# Side-chain swaps in a nanobody against an Lcl C-terminal domain protein

The target was a bacterial Lcl C-terminal domain-containing protein, possibly a single domain of it. The modelled site was mostly helical, with adjoining loops, and mixed nonpolar side chains with polar and charged ones.

Target sequence: MSDKDRFQDSNSGVITDSQNEKEWLPKDSYGDLGKWANLQEGLNYANLMNQVYAGGHSDWRLPSKEEMLQIYDETLVQKDWEGNEIHIASVFLTGCSYYLWTNEKNETGQSLRIDLRSGDMEFIDPGEREHQAVRLIRSKK

Starting nanobody: QVQLQESGGGLVQPGGSLRLSCAASGSSVSDMPLGWYRQPPGKQREWVATIMVYGDTYYADSVKGRFAISRDNAKNTVYLQMNDLKPEDTAVYYCNAFDGEEFSWGQGTQVTVSS

Co-folded model of the target and the binder:
Amino acid sequence: MSDKDRFQDSNSGVITDSQNEKEWLPKDSYGDLGKWANLQEGLNYANLMNQVYAGGHSDWRLPSKEEMLQIYDETLVQKDWEGNEIHIASVFLTGCSYYLWTNEKNETGQSLRIDLRSGDMEFIDPGEREHQAVRLIRSKK
Amino acid sequence: QVQLQESGGGLVQPGGSLRLSCAASGSSVSDMPLGWYRQPPGKQREWVATIMVYGDTYYADSVKGRFAISRDNAKNTVYLQMNDLKPEDTAVYYCNAFDGEEFSWGQGTQVTVSS
């Protein structure tokens, strides 16, 4: 099993992860909306993508911490919205954000995000918008 | 607040074509996802097509290959080109815009496909 074989563009508008039986959208909310998203705006984006049946499906959601770590790999190189390196597979489309929300919250109501440039994760105010986006996942059935 | 006004509906024979227009004001069509929905007689409103900010398009299965959504940023207008029309395409067609929180809707334009 190699990372090249693991993530593939399905031609139906999704990226498949054959190892974990997951599918991802090829862009994040910044790549589709042209603006940053706080957590609630990211959830609204998920609702939009489900309404339009993106990739032929309507069960898109925010990833968990563990699911986000399944696509982050420091040996992989892709480019974000300003051309800086982020560490996801090159089959994901360019021009997206480097901060992605997960569905994880701590006890004080902060939400976990990953920095795709470094792999660092941090709980922050879910109202924060600057450079944040969501990338949606679904479980294959 | 974006305001939307549809036009271009009418009566057309099966196999014919129409182009719907949706003029926007109050915001640029380049700044938000735009879509077309339709409400057939006696049925719930259903999604037809969407264009994202950077041009990605999505279509309901029932219209793929026959309809094309596009926009003209200079005219602040989104279009739905409808080809090979069928009686099942008869509906009031609505355009909408998504501002990140909610949809704004136009008032609708009637399309009737009939001999």
């Amino acid at each position: 099993m190699s990372d090249k074989d693991r993530f593939q563009d399905s031609n139906s508008g999704v990226i498949t992860d054959s190892q974990n039986e997951k599918e991802w959208l090829p862009k994040d909310s910044y790549g589709d909306l042209g603006k940053w998203a706080n957590l609630q705006e990211g959830l609204n984006y998920a609702n939009l993508m489900n309404q339009v049946y993106a990739g032929g499906h309507s069960d898109w959601r925010l990833p968990s911490k563990e699911e986000m770590l399944q696509i982050y790999d420091e040996t992989l190189v892709q480019k974000d919205w300003e051309g800086n390196e982020i560490h996801i597979a090159s089959v994901f489309l360019t021009g997206c954000s480097y901060y992605l929300w997960t569905n994880e919250k701590n006890e004080t109501g902060q939400s976990l995000r990953i920095d795709l440039r470094s792999g660092d994760m941090e709980f922050i105010d879910p109202g924060e918008r600057e450079h944040q986006a969501v990338r949606l996942i679904r479980s294959k059935k | 607040q974006v305001q939307l006004q549809e036009s271009g509906g009418g009566l057309v024979q099966p196999g014919g074509s129409l182009r719907l227009s949706c003029a926007a004001s109050g915001s640029s069509v380049s700044d938000m996802p735009l879509g077309w929905y339709r409400q057939p007689p006696g049925k719930q409103r259903e999604w037809v097509a969407t264009i994202m900010v950077y041009g990605d398009t999505y279509y309901a299965d029932s219209v793929k290959g026959r309809f094309a959504i596009s926009r003209d940023n200079a005219k602040n207008t989104v279009y739905l080109q409808m080809n090979d029309l069928k009686p099942e395409d008869t509906a009031v067609y609505y355009c909408n815009a998504f501002d990140g929180e909610e949809f704004s809707w136009g008032q609708g334009t009637q399309v009737t496909v009939s001999s």

Numbering is sequential along each chain, with no antibody scheme, and residues belong to the binder unless marked as the target's. All structures and outcomes here are predictions, and none was checked by experiment.

In the starting model, P33 in CDR1, M52 in CDR2, and F98 and F103 in CDR3 surrounded target L48, while W47, T50 and Y58 met target V52. Each step was made on the incumbent, the best design so far, and compared with it.

## Step 1: P33Y

P33Y in CDR1 came out behind in the prediction. Proline had rested against target L33 and L48, whereas tyrosine met target L48, M49 and V52. The pose shifted and M52 lost target D32 and L48, suggesting that the larger ring crowded its neighbor.

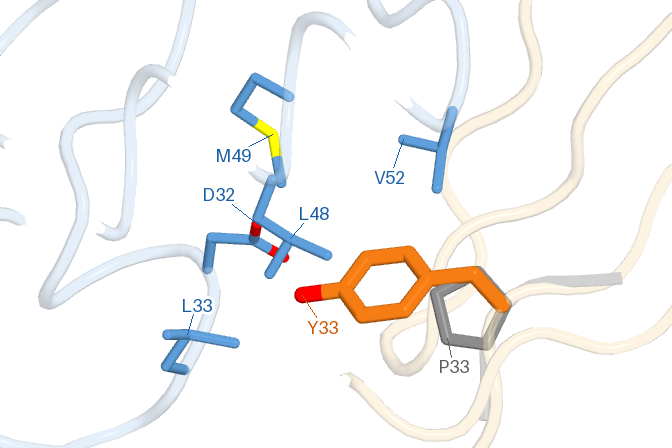
P33Y near target L33, L48 and V52, with the old side chain in gray, the new one in orange and target residues in blue. The close-ups each come from a single predicted structure, whose polar contacts are dashed; a bond that most other predictions lack is treated as absent in the text.

## Step 2: G100D

G100D in CDR3 was predicted to be helpful and entered the incumbent. Glycine's backbone hydrogen bond to target N44 disappeared, and aspartate found no stable partner. Elsewhere, Y54 gained target D32 and M52 lost target M49. These contacts do not readily explain the gain.

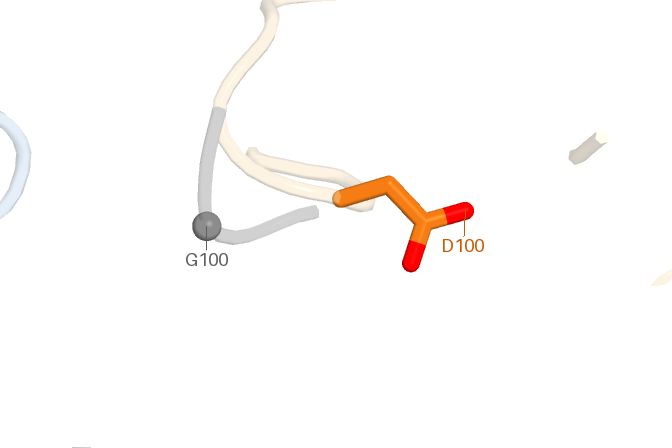
G100D, with no target residue near enough to draw.

## Step 3: D100S/F103W

The CDR3 pair D100S/F103W came out ahead in the prediction, and both swaps were kept. Serine restored the backbone hydrogen bond to target N44 and touched target E41, while tryptophan covered target L48 and Q51 as phenylalanine had. Removing a negative charge near a glutamate may have helped, as may the broader ring, but their effects could not be separated.

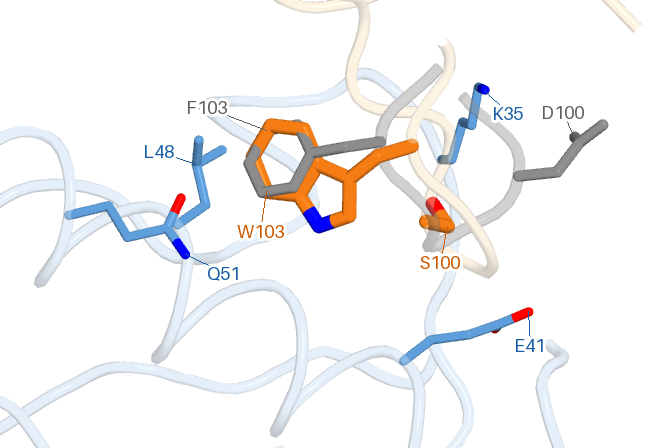
D100S/F103W with target K35, E41, L48 and Q51.

## Step 4: F98S

F98S in CDR3 was predicted to be harmless but brought no gain, so F98 stayed. The ring had spanned target L33, N44 and L48, and serine reached only the last of these. New packing between framework W47 and target Q51 may have offset the loss.

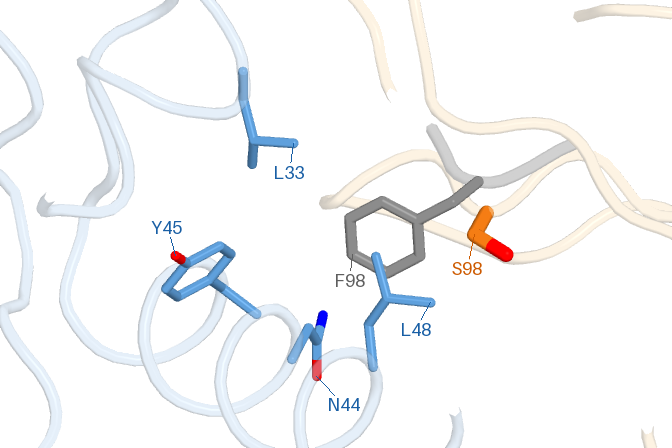
F98S beside target L33, N44, Y45 and L48.

## Step 5: P33V/W103F

With P33V/W103F the prediction was about level, and neither swap was kept. Valine held target L48 but lost target L33, and phenylalanine only grazed target L48 and Q51. D31 gained a salt bridge and a backbone hydrogen bond to target K35, perhaps compensating for the thinner packing.

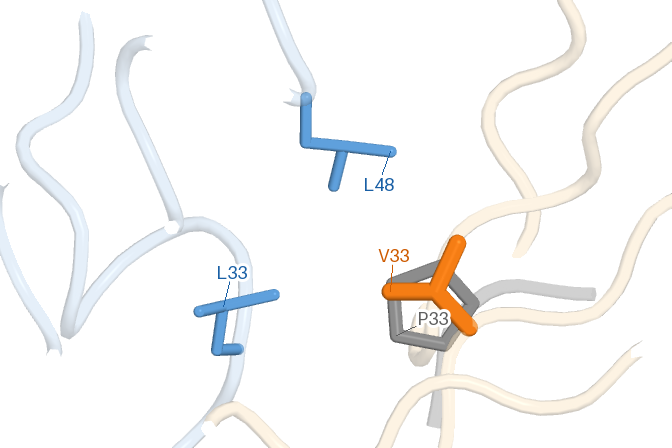
P33V next to target L33 and L48.

## Step 6: D99P

D99P in CDR3 came out even in the prediction, leaving the incumbent in place. Aspartate's salt bridge to target K35 gave way to a faint contact with target N44, and S100 lost its contacts. E101 also ceased to sit close to target E41, so reduced repulsion may have balanced those losses.

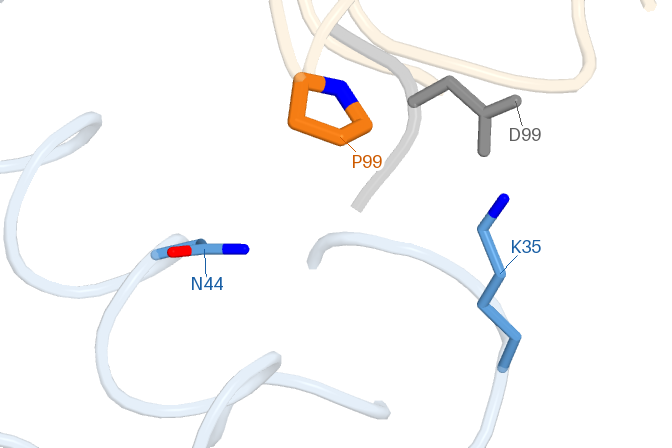
D99P with target K35 and N44.

## Step 7: Y54F/F98K

Y54F/F98K was predicted to be very harmful. In CDR2, phenylalanine kept tyrosine's contacts with target G31, D32 and G34 and added target L33. In CDR3, lysine traded packing against target L33, N44 and L48 for a hydrogen bond to target Q51, and S100 and W103 lost contacts too. A charge beside the leucines is a plausible cause, though neither swap was tested alone.

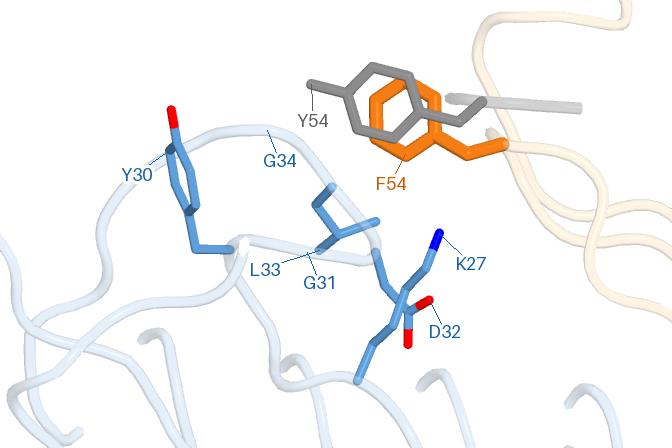
Y54F near target G31, D32, L33 and G34.

## Step 8: Y54R

Y54R fell behind the incumbent in the prediction. Tyrosine had lain across target G31, D32 and G34. Arginine kept only target G31, hydrogen bonding to its backbone, and brought a positive charge near target K27. Repulsion and reduced coverage probably outweighed the new bond.

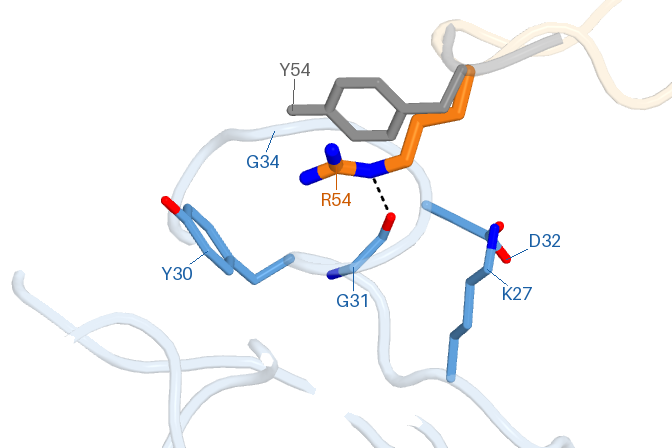
Y54R with target K27, G31, D32 and G34.

## Step 9: S100T

S100T was predicted to be harmless, and with nothing gained, serine stayed. Threonine made the same contact with target E41 and the same backbone hydrogen bond to target N44, so its extra methyl group apparently mattered little.

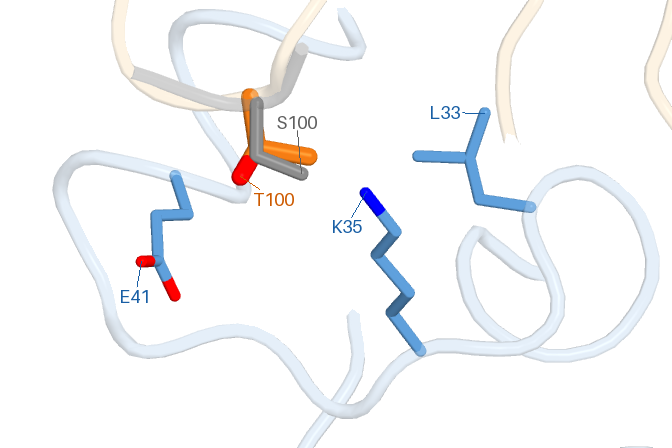
S100T near target L33, K35 and E41.

## Step 10: Y54H/S100G

The prediction put Y54H/S100G far behind. Histidine touched target G31 but lost target D32 and G34, while glycine kept the backbone bond to target N44 and lost target E41. Both smaller residues covered less surface, and either could have contributed.

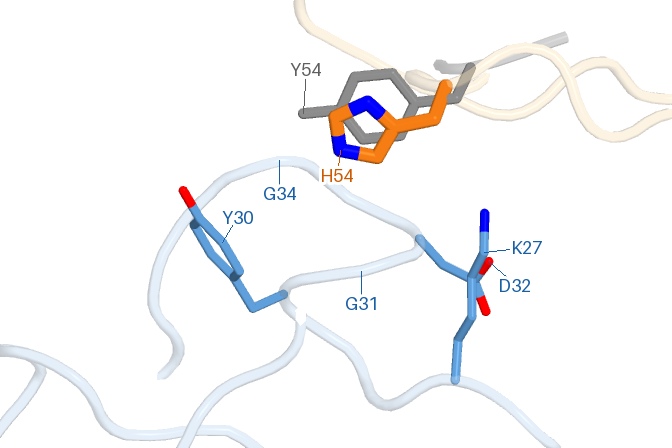
Y54H beside target G31, D32 and G34.

## Step 11: E101F

E101F in CDR3 came out ahead in the prediction and was carried forward. Glutamate had sat near the like charge of target E41. Phenylalanine instead nestled against target L33, K35, W36, A37 and E41, and its backbone took over the hydrogen bond to target N44 from S100. F98 also gained target Y45, and D31 a backbone bond to target K35. The swap probably both relieved repulsion and filled an underused patch.

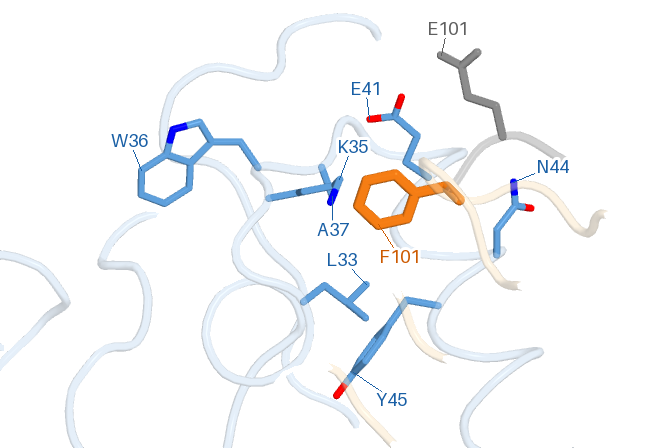
E101F among target L33, K35, W36, A37, E41 and N44.

## Step 12: F98Y/F101Y

F98Y/F101Y was predicted to be strongly harmful. Y98 hydrogen bonded to the backbone of target N44 but packed only against target L48. Y101 bonded to the backbone of target W36 but lost target K35 and A37. Accommodating the hydroxyls may have pulled the rings out of their close fit, although the cost of each is unknown.

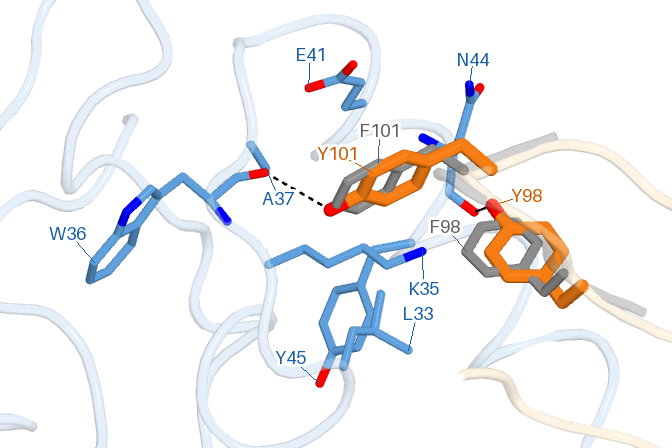
F98Y/F101Y with target L33, W36, A37, N44 and Y45.

## Step 13: F98M/F101N

F98M/F101N came out far behind in the prediction. Methionine retained only target L48, and asparagine only target E41, with which it formed a hydrogen bond. W103 lost target L48 as well. A flexible chain and a small amide apparently could not replace the surface of the two rings.

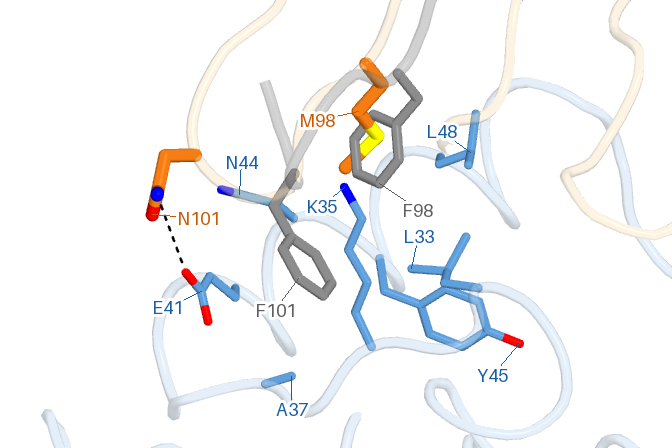
F98M/F101N near target L33, E41, Y45 and L48.

## Step 14: P33Y

P33Y, now on the incumbent carrying F101, was predicted to be very harmful. Tyrosine kept target L48 but again lost target L33, and M52 again came off target L48. New polar contacts from D99 and S100 to target K35 did not rescue it, which supports the idea that this position had little spare room.

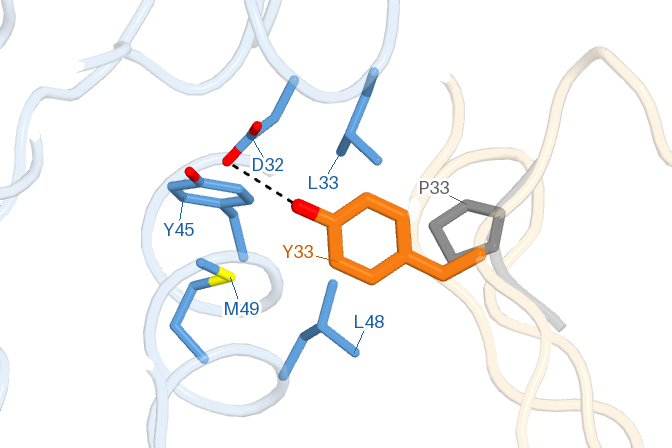
P33Y with target L33, Y45, L48 and M49.

## Step 15: Y58F

Y58F in CDR2 made no real difference to the prediction and was not kept. Both rings lay against target V52 and A54, suggesting that the hydroxyl was dispensable.

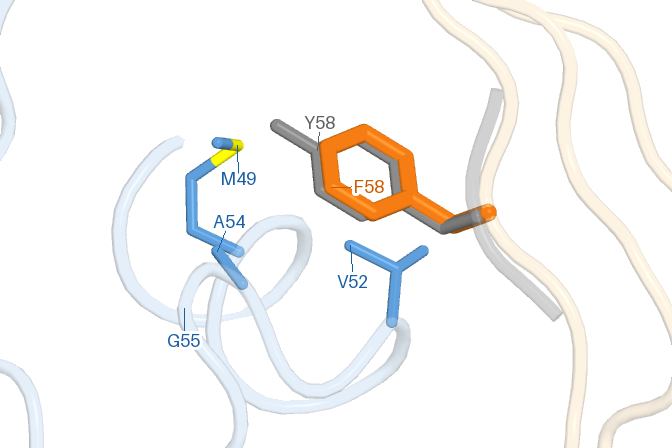
Y58F beside target M49, V52 and A54.

## Step 16: F101R

F101R was predicted to be harmful. Arginine formed a salt bridge with target E41 but gave up the ring's other contacts and approached the positive charge of target R129. F98 also lost target Y45. Charge pairing therefore seemed to be worth less here than broad packing.

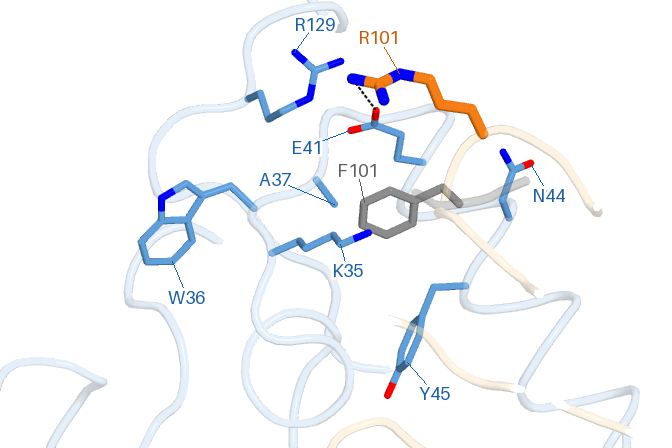
F101R with target K35, W36, E41 and R129.

## The best design and what this target wants

The best design carried G100S/E101F/F103W, all in CDR3. It came out far ahead of the start in the prediction, with a confidently modelled interface.

Final nanobody: QVQLQESGGGLVQPGGSLRLSCAASGSSVSDMPLGWYRQPPGKQREWVATIMVYGDTYYADSVKGRFAISRDNAKNTVYLQMNDLKPEDTAVYYCNAFDSFEWSWGQGTQVTVSS

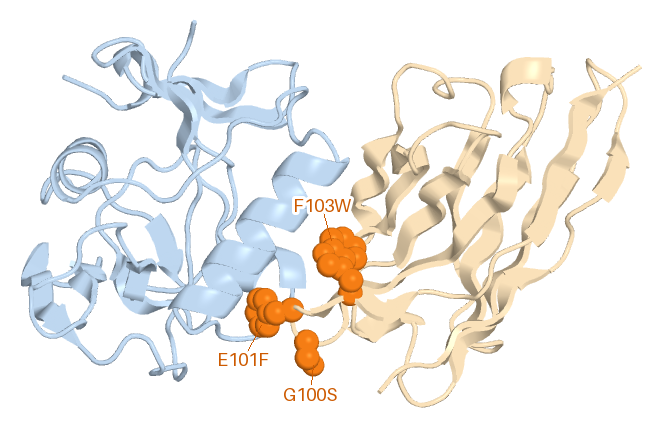
The final complex, with the target in pale blue, the binder in pale orange and the changed side chains as orange spheres.

The predictions favored nonpolar coverage of target L33, L48 and V52. P33, M52, F98 and W103 gathered around target L48, while W47, T50 and Y58 covered target V52. The clearest preference was for phenylalanine at binder position 101, reaching from target L33 to E41, where it beat both glutamate and arginine.

Elsewhere on the binder, they favored a compact residue at 33, tyrosine over arginine at 54, and either tyrosine or phenylalanine at 58. Serine and threonine served equally at 100. Phenylalanine was the safest choice at 98, although serine was tolerated before F101 arrived, and tryptophan at 103 was never shown to help alone.

The predictions argued against tyrosine at 33, a charge at 101, and replacing the phenylalanines at 98 and 101 together. Lysine at 98 and histidine at 54 were suspect, though only tested in pairs. At this site, a new hydrogen bond or salt bridge generally did not repay lost aromatic packing.